# Fitting a nanobody to a PDZ domain, side chain by side chain

A protein surface that mixes aromatic rings, charged groups and exposed backbone makes conflicting demands on a binder. The rings offer greasy surface to bury, but any polar group buried along with them gives up water and needs a new partner. Our site, on a PDZ domain-containing protein from *Tenuibacillus multivorans*, poses this problem across strands, helices and loops.

The binder is a 126-residue nanobody, numbered sequentially rather than by an antibody scheme. All structures and binding effects here are inferred by computation, and none has been observed in an experiment.

Target sequence: MAFGTYQFMTNLKRVLEDGEDLRPTFWKSWLGFSHSSVRVEKGSKVRGIKEGTPAEKAGIDKGDVITGVNGKQVESFQDLERMITTSEVGEILTLTIDRNGTEGDVRCETVPYPVEYRKKVEW

Starting nanobody: QVQLQESGGGLVQAGGSLTLSCAVSGLIFIIDAVGWFRQAPGKEREFVAAIRLGSGSTYYTDSVKGRFTISRDNAKNTVFLQMNSLKPEDTAVYYCAARSPFFGDDVDEEEDYQYWGQGTQVTVSS

Here is the predicted structure of the unmutated complex.
């Protein structure tokens, strides 16, 4: 946390001053779903899916629990978020999904992380 | 990645006022809302109020409307909960929480908040 937070704060300063896109630095990729590990023992539960995204096209559904990425176990929200956002844009990720007690794999191609969350913010 | 620290809790008489603060630090550009939740002894944690950081829109549970006001200070990355006309029923541990971007408008769903403070006790005596 501390080391990654320090590097992030340094890069944020450059983005706010220069208008640089952070995609090449930290936040490359996204699949189009939001997720949370609140009250989830292992994995991260899909809370929302944005229209027109790889997640929607792959049939990922609200309530799915993501338990793995490319065969690696997902323990929490932070784990899943890191695995997706640090992947290369256009990389195909294999997600292991638990849907109502039934486990299966879904393949999704990543897209760029949305610009609005990487640019200068009012905060 | 995002840290939240509540302050401003304490003991106050019924009818009194109290201001809670939630200092937000870390990767603050990855959140889209800050909310306040509370948990009374022996009860489930419940939604109190939230503010969306982009639009500034505010949301309140019915039992606090007209008495509580959520606001923010952009210069200090701080969200406030002004609590007026306090009642003994408002006694609880109050938590601030932050949510990553979601595709719905339902800011009152606790399960959508990934980052939580440690809580601050508010006690309203009769």
């Amino acid at each position: 946390m501390a080391f990654g937070t320090y590097q992030f704060m340094t890069n944020l300063k450059r983005v706010l001053e220069d208008g640089e896109d952070l995609r090449p630095t930290f936040w490359k990729s996204w699949l189009g779903f939001s997720h949370s590990s609140v009250r989830v023992e292992k994995g991260s539960k899909v809370r929302g899916i944005k229209e027109g995204t790889p997640a929607e096209k792959a049939g990922i559904d609200k309530g799915d629990v993501i338990t793995g990425v490319n065969g690696k176990q997902v323990e929490s929200f932070q784990d899943l978020e890191r695995m997706i956002t640090t992947s290369e844009v256009g990389e195909i990720l294999t997600l292991t999904i638990d849907r109502n007690g039934t486990e299966g794999d879904v393949r999704c191609e990543t897209v760029p992380y949305p610009v609005e969350y990487r640019k200068k913010v009012e905060w | 990645q995002v840290q939240l620290q509540e302050s401003g809790g304490g003991l106050v008489q019924a009818g009194g006022s109290l201001t809670l603060s939630c200092a937000v630090s870390g990767l603050i550009f990855i959140i889209d809302a800050v909310g306040w939740f509370r948990q009374a002894p022996g009860k489930e944690r419940e939604f109190v109020a939230a503010i969306r950081l982009g639009s500034g829109s505010t949301y309140y549970t019915d039992s606090v409307k007209g008495r509580f006001t959520i606001s923010r200070d952009n210069a200090k990355n701080t969200v406030f909960l002004q609590m007026n006309s306090l009642k003994p029923e408002d006694t609880a541990v109050y938590y601030c929480a932050a949510r990553s971007p979601f595709f719905g408008d339902d800011v009152d769903e606790e399960e959508d908040y990934q980052y939580w403070g440690q809580g601050t006790q508010v006690t309203v005596s009769s």

At the outset, the nanobody's CDR3 loop lies against the target's strands and nearby helices, while CDR1 meets target Trp27 and the C-terminal stretch. Each mutant is built from and compared with the template, meaning the best design so far. Changes always refer to nanobody residues.

## 1. What happens with Leu27Val/Phe102Asn?

Leu27 in CDR1 rests against target Phe8 and Trp27, and Phe102 in CDR3 lies on target Ser34 and Arg47. Together, the changes are predicted to improve binding, and this mutant becomes the template.

The nanobody repositions, leaving Val27 without a consistent partner, while Asn102 hydrogen-bonds to target Ser34. A small amide may suit this polar spot better than a ring, although the pair cannot tell us which change is responsible.

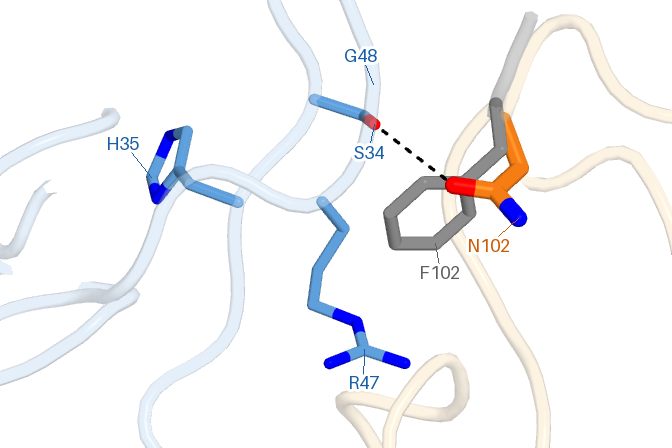
Phe102Asn near target Ser34, His35, Arg47 and Gly48, with the old side chain in gray, the new one in orange and target residues in blue. In every panel, a dashed line is a polar contact in that particular model; the text follows the consensus of the predictions, so the two can differ.

## 2. How does serine compare with phenylalanine at 103?

Phe103Ser replaces a CDR3 ring that nestles among target Trp30, Gly32, Phe33, Ser34, Gly48, Ile49, Lys50 and Tyr117. It is predicted to impair binding severely, so the template stands.

No reliable arrangement of the complex emerges. Serine is probably too small and polar to cover the surface that the ring buries.

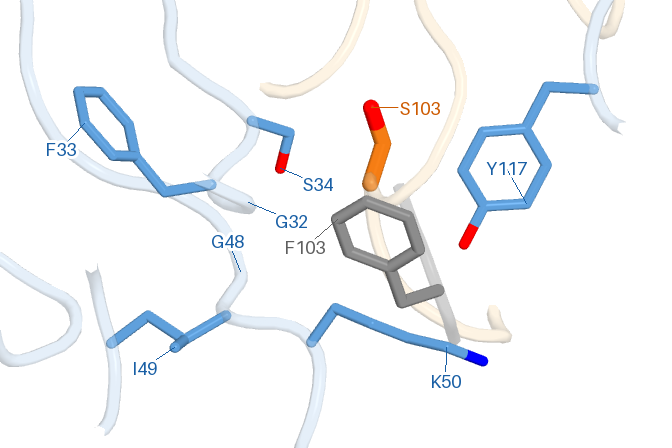
Phe103Ser laid onto the template's pose, near target Phe33, Ile49, Lys50 and Tyr117.

## 3. What about lysine at the same position?

Phe103Lys puts a long, flexible, charged chain where the ring meets target Phe33, Ile49 and their neighbors. This too is predicted to impair binding greatly, and Phe103 stays.

The docking is again uncertain. Lysine has more hydrocarbon than serine, but would bring a positive charge near target Lys50. Both results suggest that this patch prefers a broad, nonpolar side chain.

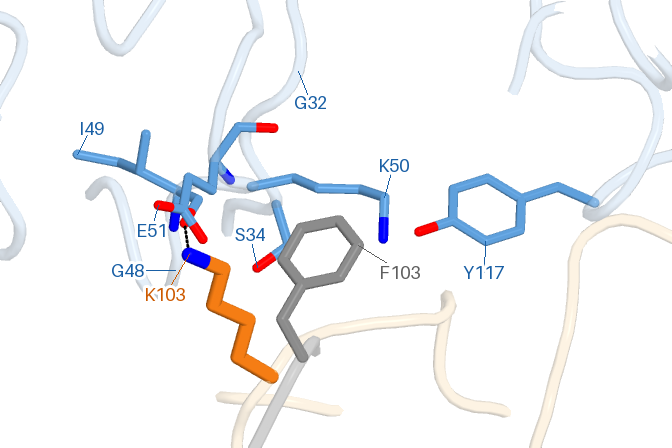
Phe103Lys near target Ser34, Ile49, Lys50, Glu51 and Tyr117.

## 4. What does Glu111Trp/Tyr113Val do to CDR3?

Glu111 forms salt bridges with target Arg39 and Arg47 and a backbone hydrogen bond to Ser36. The nanobody's Tyr113 only grazes target Ser36 and Val38. The pair is predicted to impair binding heavily and is dropped.

The mutant cannot be placed with confidence. Tryptophan may crowd the strand, or the tyrosine may be needed to support the loop's shape.

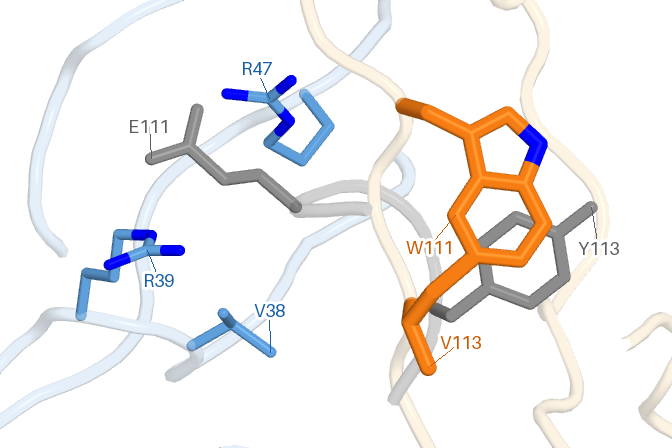
Glu111Trp/Tyr113Val laid onto the template's pose, near target Val38, Arg39 and Arg47.

## 5. How does Asp112Gln/Tyr113Arg fare?

Asp112 in CDR3 pairs with target Arg47, beside the lightly engaged nanobody Tyr113. Replacing both is predicted to impair binding by a wide margin, leaving the template unchanged.

There is no trustworthy complex to inspect. Removing an acid and adding a base near the target's arginines could be unfavorable. However, this mutant and the previous one both lose Tyr113, so loop shape is another candidate.

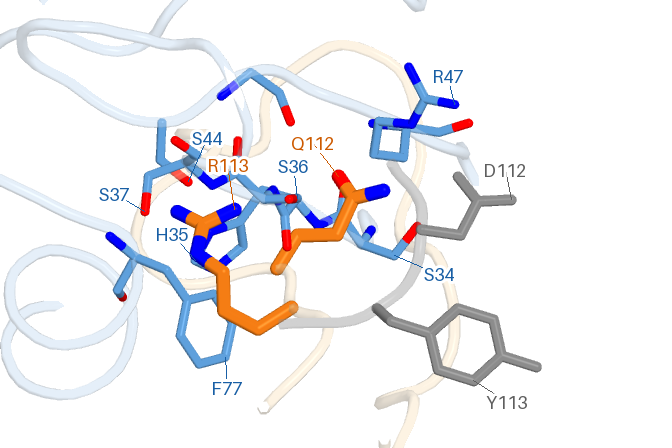
Asp112Gln/Tyr113Arg laid onto the template's pose, near target His35, Ser36, Arg47 and Phe77.

## 6. What follows from Glu111Thr alone?

Glu111Thr removes the charge that pairs with target Arg39 and Arg47, at a position whose backbone bonds to target Ser36. Predicted binding is about the same, and the template keeps its glutamate.

Thr111 makes backbone hydrogen bonds to target Ser36 and Arg47 and leans on Val38 and Arg47. The salt bridge from nanobody Asp112 also disappears. These charge pairs thus look replaceable, perhaps because backbone bonding and packing compensate, and their loss alone is unlikely to explain the previous two results.

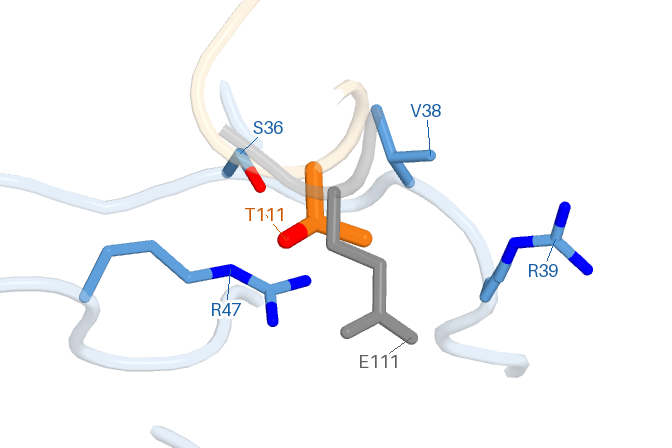
Glu111Thr near target Ser36, Val38, Arg39 and Arg47.

## 7. Does an extra carbon at 34 matter?

Val34Ile enlarges a CDR1 residue that just brushes target Trp123. The change is predicted to leave binding essentially unaltered and is not carried forward.

Ile34 finds no lasting contact, though the nanobody moves and its Glu111 picks up target Val38. Position 34 seems peripheral to the interface.

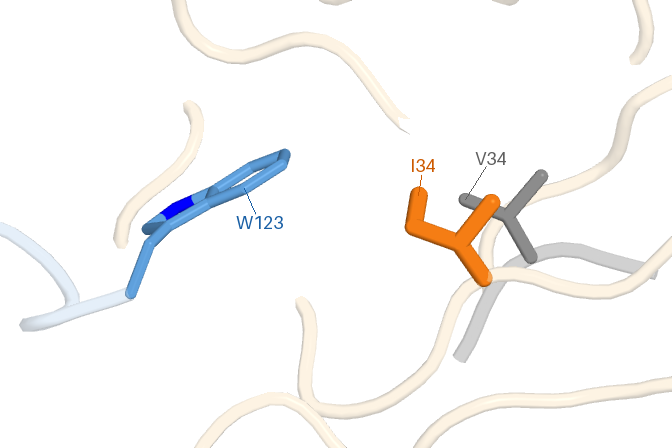
Val34Ile with target Trp123.

## 8. Are isoleucine and leucine interchangeable at 30?

Ile30 in CDR1 sits against target Trp27, and Ile30Leu only moves the side chain's branch point. The swap is predicted to impair binding, so isoleucine remains.

Leu30 still reaches Trp27, and in the altered orientation nanobody Phe29 even gains contact with target Trp27 and Arg118. The contacts do not explain the loss. Branching next to the backbone may help shape the loop.

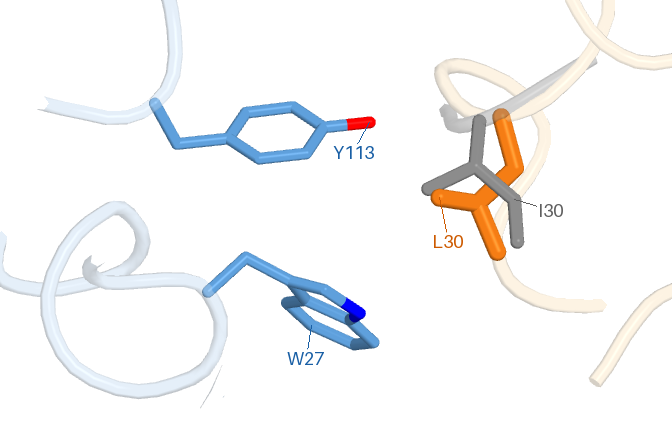
Ile30Leu near target Trp27 and Tyr113.

## 9. What comes of Ser100His/Glu110Leu?

In CDR3, Ser100 makes glancing contact with target Phe77, and Glu110 forms a salt bridge with target Arg39. This combination is predicted to improve binding and becomes the new template.

The nanobody settles differently, with His100 against target Phe77 and Glu81 and Leu110 skimming Val38 and Arg39. Histidine's polar ring plausibly suits a spot between an aromatic and an acid. Neither change is tested alone, so the credit belongs to the pair.

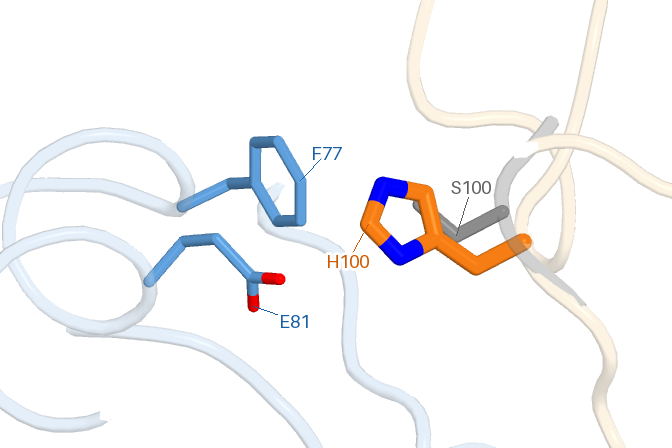
Ser100His near target Phe77 and Glu81.

## 10. What does tyrosine do at 102?

In the current template, Asn102 lightly touches target Ser34, Gly48 and Ile49. Asn102Tyr is predicted to impair binding sharply and is set aside.

Tyr102 makes only faint contact with target Ser34, Arg47 and Lys62, although nanobody Phe29 gains target Phe8 and Phe103 gains Ser34. The ring apparently adds bulk without finding a snug seat.

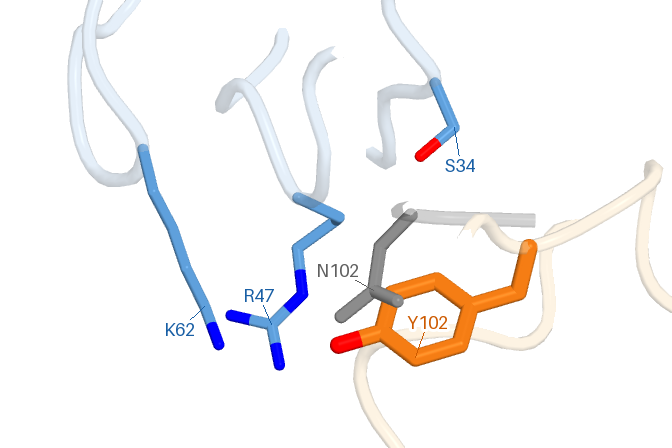
Asn102Tyr near target Ser34, Arg47 and Lys62.

## 11. And Val27Leu/Asn102Tyr together?

Val27 now contacts target Trp27, while Asn102 lies loosely by target Ser34, Gly48 and Ile49. Restoring the original leucine alongside the tyrosine is predicted to impair binding drastically, and neither change is kept.

No dependable binding mode appears. Tyrosine alone is already costly, so we learn only that leucine does not rescue it.

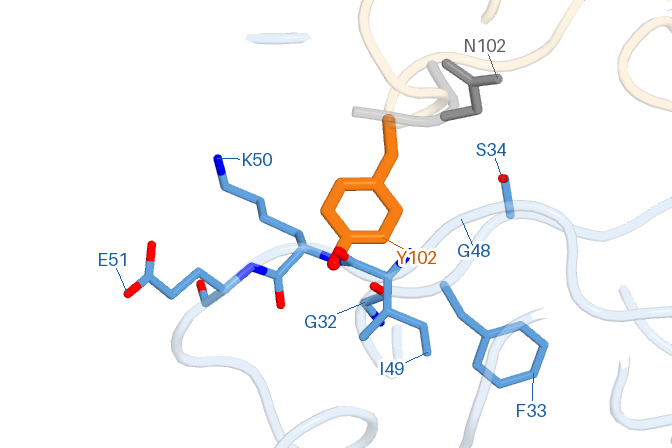
Asn102Tyr from the double mutant laid onto the template's pose, near target Ser34, Gly48, Ile49 and Lys50.

## 12. What if 102 returns to phenylalanine?

Asn102Phe puts the starting ring back where asparagine skirts target Ser34, Gly48 and Ile49. The reversal is predicted to impair binding, though less than tyrosine does. Asn102 stays.

Phe102 presses against target Ser34, Arg47 and Gly48, but neighboring Phe103 loses target Phe33 and Gly48. A ring at 102 may therefore compete with the one at 103, which supports a role for asparagine in the first mutant's gain.

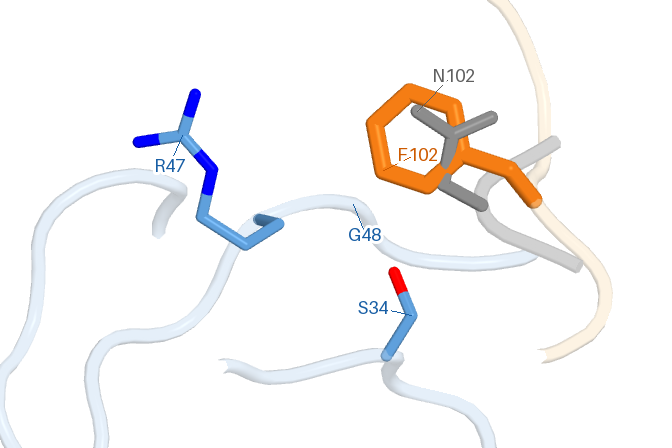
Asn102Phe near target Ser34, Arg47 and Gly48.

## 13. What is the effect of Gly104Asp?

Gly104 follows Phe103 in CDR3 and has no regular contact with the target. Aspartate here is predicted to improve binding, and the template takes it on.

Asp104 makes no steady contact either. Instead, nanobody Asn102 hydrogen-bonds to target Ser34 and meets Arg47, while Phe29 reaches target Val121. The effect seems indirect: replacing glycine may restrain the loop, or the negative charge may complement nearby basic residues from a distance.

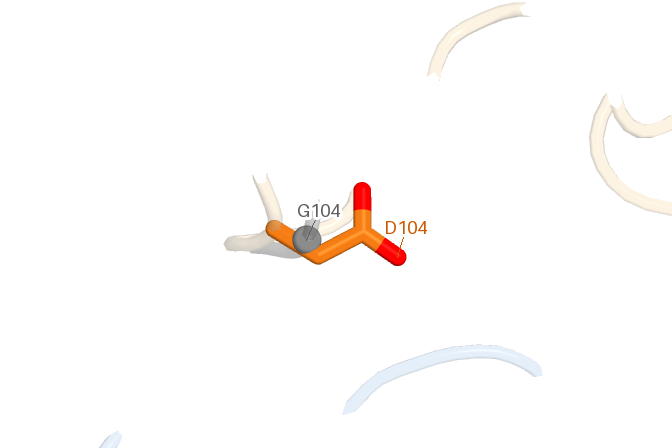
Gly104Asp, with no target residue close enough to be drawn.

## 14. How does CDR1 respond to proline?

Ile31Pro constrains the backbone at a residue that only fleetingly meets target Val121. It is predicted to improve binding, giving a new template.

Pro31 has no stable target contact, but the interface rearranges. Nanobody Ile28 now lies against target Trp27 and forms a backbone-to-backbone hydrogen bond with Lys119. Val27 trades target Trp27 for Lys119, and Phe29 releases target Arg118 and Val121. Proline may favor a loop shape that can pair with the target's backbone.

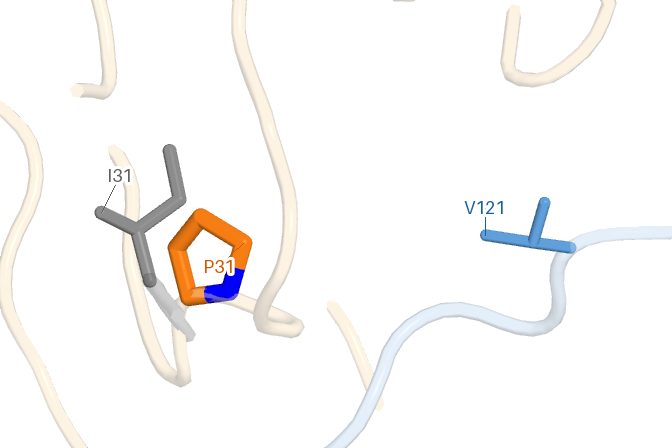
Ile31Pro with target Val121.

## 15. What do the charges in Ile28Glu/Gln114Arg do?

Ile28 holds those contacts with target Trp27 and Lys119. In CDR3, Gln114 hydrogen-bonds to the backbone of target His35 and sits against Ser36 and Phe77. The double change is predicted to impair binding strongly, so the template is retained.

The nanobody's placement becomes unreliable. Glutamate is likely a poor partner for the tryptophan ring, and arginine may not fit glutamine's niche. Either could account for the result.

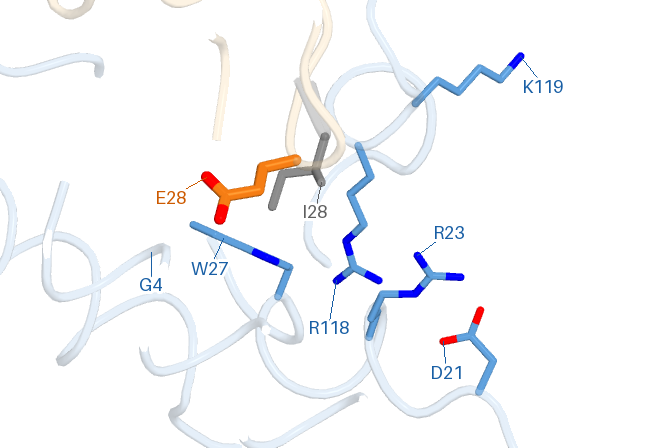
Ile28Glu near target Asp21, Arg23, Trp27 and Lys119.

## 16. How does arginine behave at 29?

Phe29Arg replaces a CDR1 ring that leans on target Trp27. The change is predicted to impair binding and is not adopted.

Arg29 keeps Trp27, forms a salt bridge with target Glu81, and both touches and hydrogen-bonds to target Tyr113. But the nanobody shifts: Ile28 and framework Asn77 lose their hydrogen bonds to target Lys119, and Leu110 leaves target Arg39. The local gains apparently cost more elsewhere than they bring.

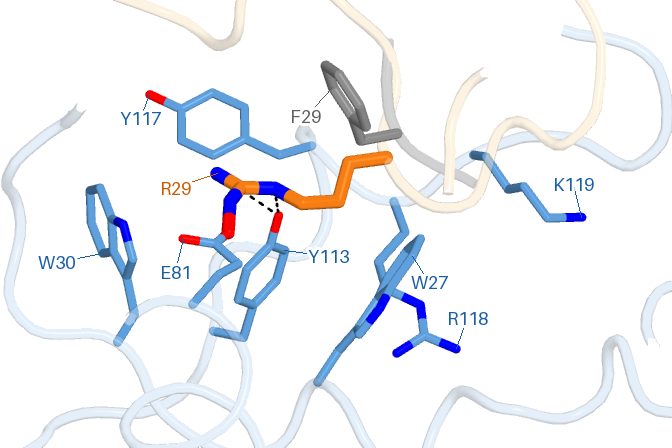
Phe29Arg near target Trp27, Glu81, Tyr113 and Lys119.

## 17. Where does Ile28Thr/Asn102Tyr lead?

Ile28 touches target Trp27 and bonds to the Lys119 backbone, while Asn102 bonds to target Ser34 and rests on Arg47. Changing both is predicted to impair binding profoundly, and the template holds.

Thr28 keeps Trp27 but lacks the backbone bond. Tyr102 lies along target Arg47 and hydrogen-bonds to its backbone. As the nanobody moves, Val27 and Asn77 lose target Lys119, and Leu110 loses target Arg39. Given tyrosine's earlier cost, threonine's share is unclear.

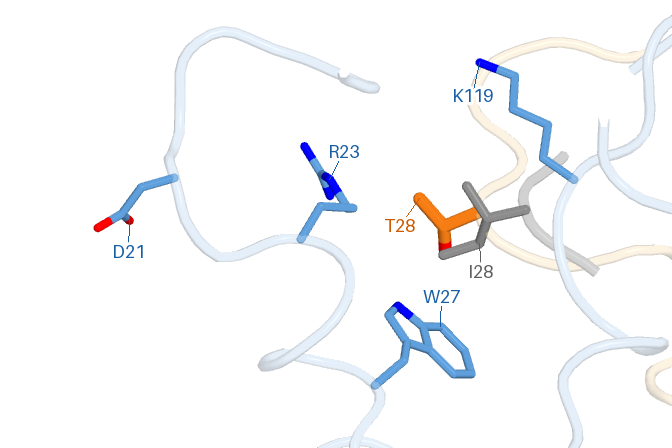
Ile28Thr near target Asp21, Arg23, Trp27 and Lys119.

## What this target wants

The best design is mutant 14, carrying Leu27Val/Ile31Pro/Ser100His/Phe102Asn/Gly104Asp/Glu110Leu. It is predicted to bind far better than the starting nanobody, and its interface is modelled with confidence.

Final nanobody: QVQLQESGGGLVQAGGSLTLSCAVSGVIFIPDAVGWFRQAPGKEREFVAAIRLGSGSTYYTDSVKGRFTISRDNAKNTVFLQMNSLKPEDTAVYYCAARHPNFDDDVDELEDYQYWGQGTQVTVSS

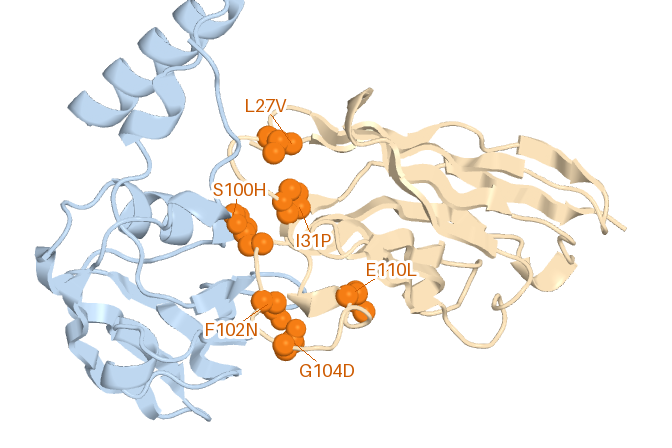
The final complex, with the target in pale blue, the nanobody in pale orange and side chains that differ from the start as orange spheres.

The predictions favor a CDR3 anchored by Phe103, whose nonpolar ring covers the patch around target Trp30, Phe33, Ile49 and Tyr117. Beside it, they prefer a small polar asparagine at 102, facing target Ser34. Nanobody His100, Gln114 and Tyr115 gather around target Phe77, with histidine supported only in combination with Leu110. Position 111 bonds through its backbone to target Ser36 and accepts glutamate or threonine, so the salt bridges there appear negotiable.

In CDR1, the favored design places hydrophobic Ile28 and Phe29 against target Trp27, with backbone hydrogen bonds from Ile28 to target Lys119 and from Ile30 to target Tyr117. Pro31 and, in CDR3, Asp104 are predicted to help without steady contacts of their own, possibly by shaping their loops.

The predictions argue against serine or lysine at 103, aromatic rings at 102, leucine at 30 and arginine at 29. They also advise caution at nanobody positions 28 and 112 to 114, although these are changed only in pairs. Above all, they favor side chains that let the rest of the interface stay seated.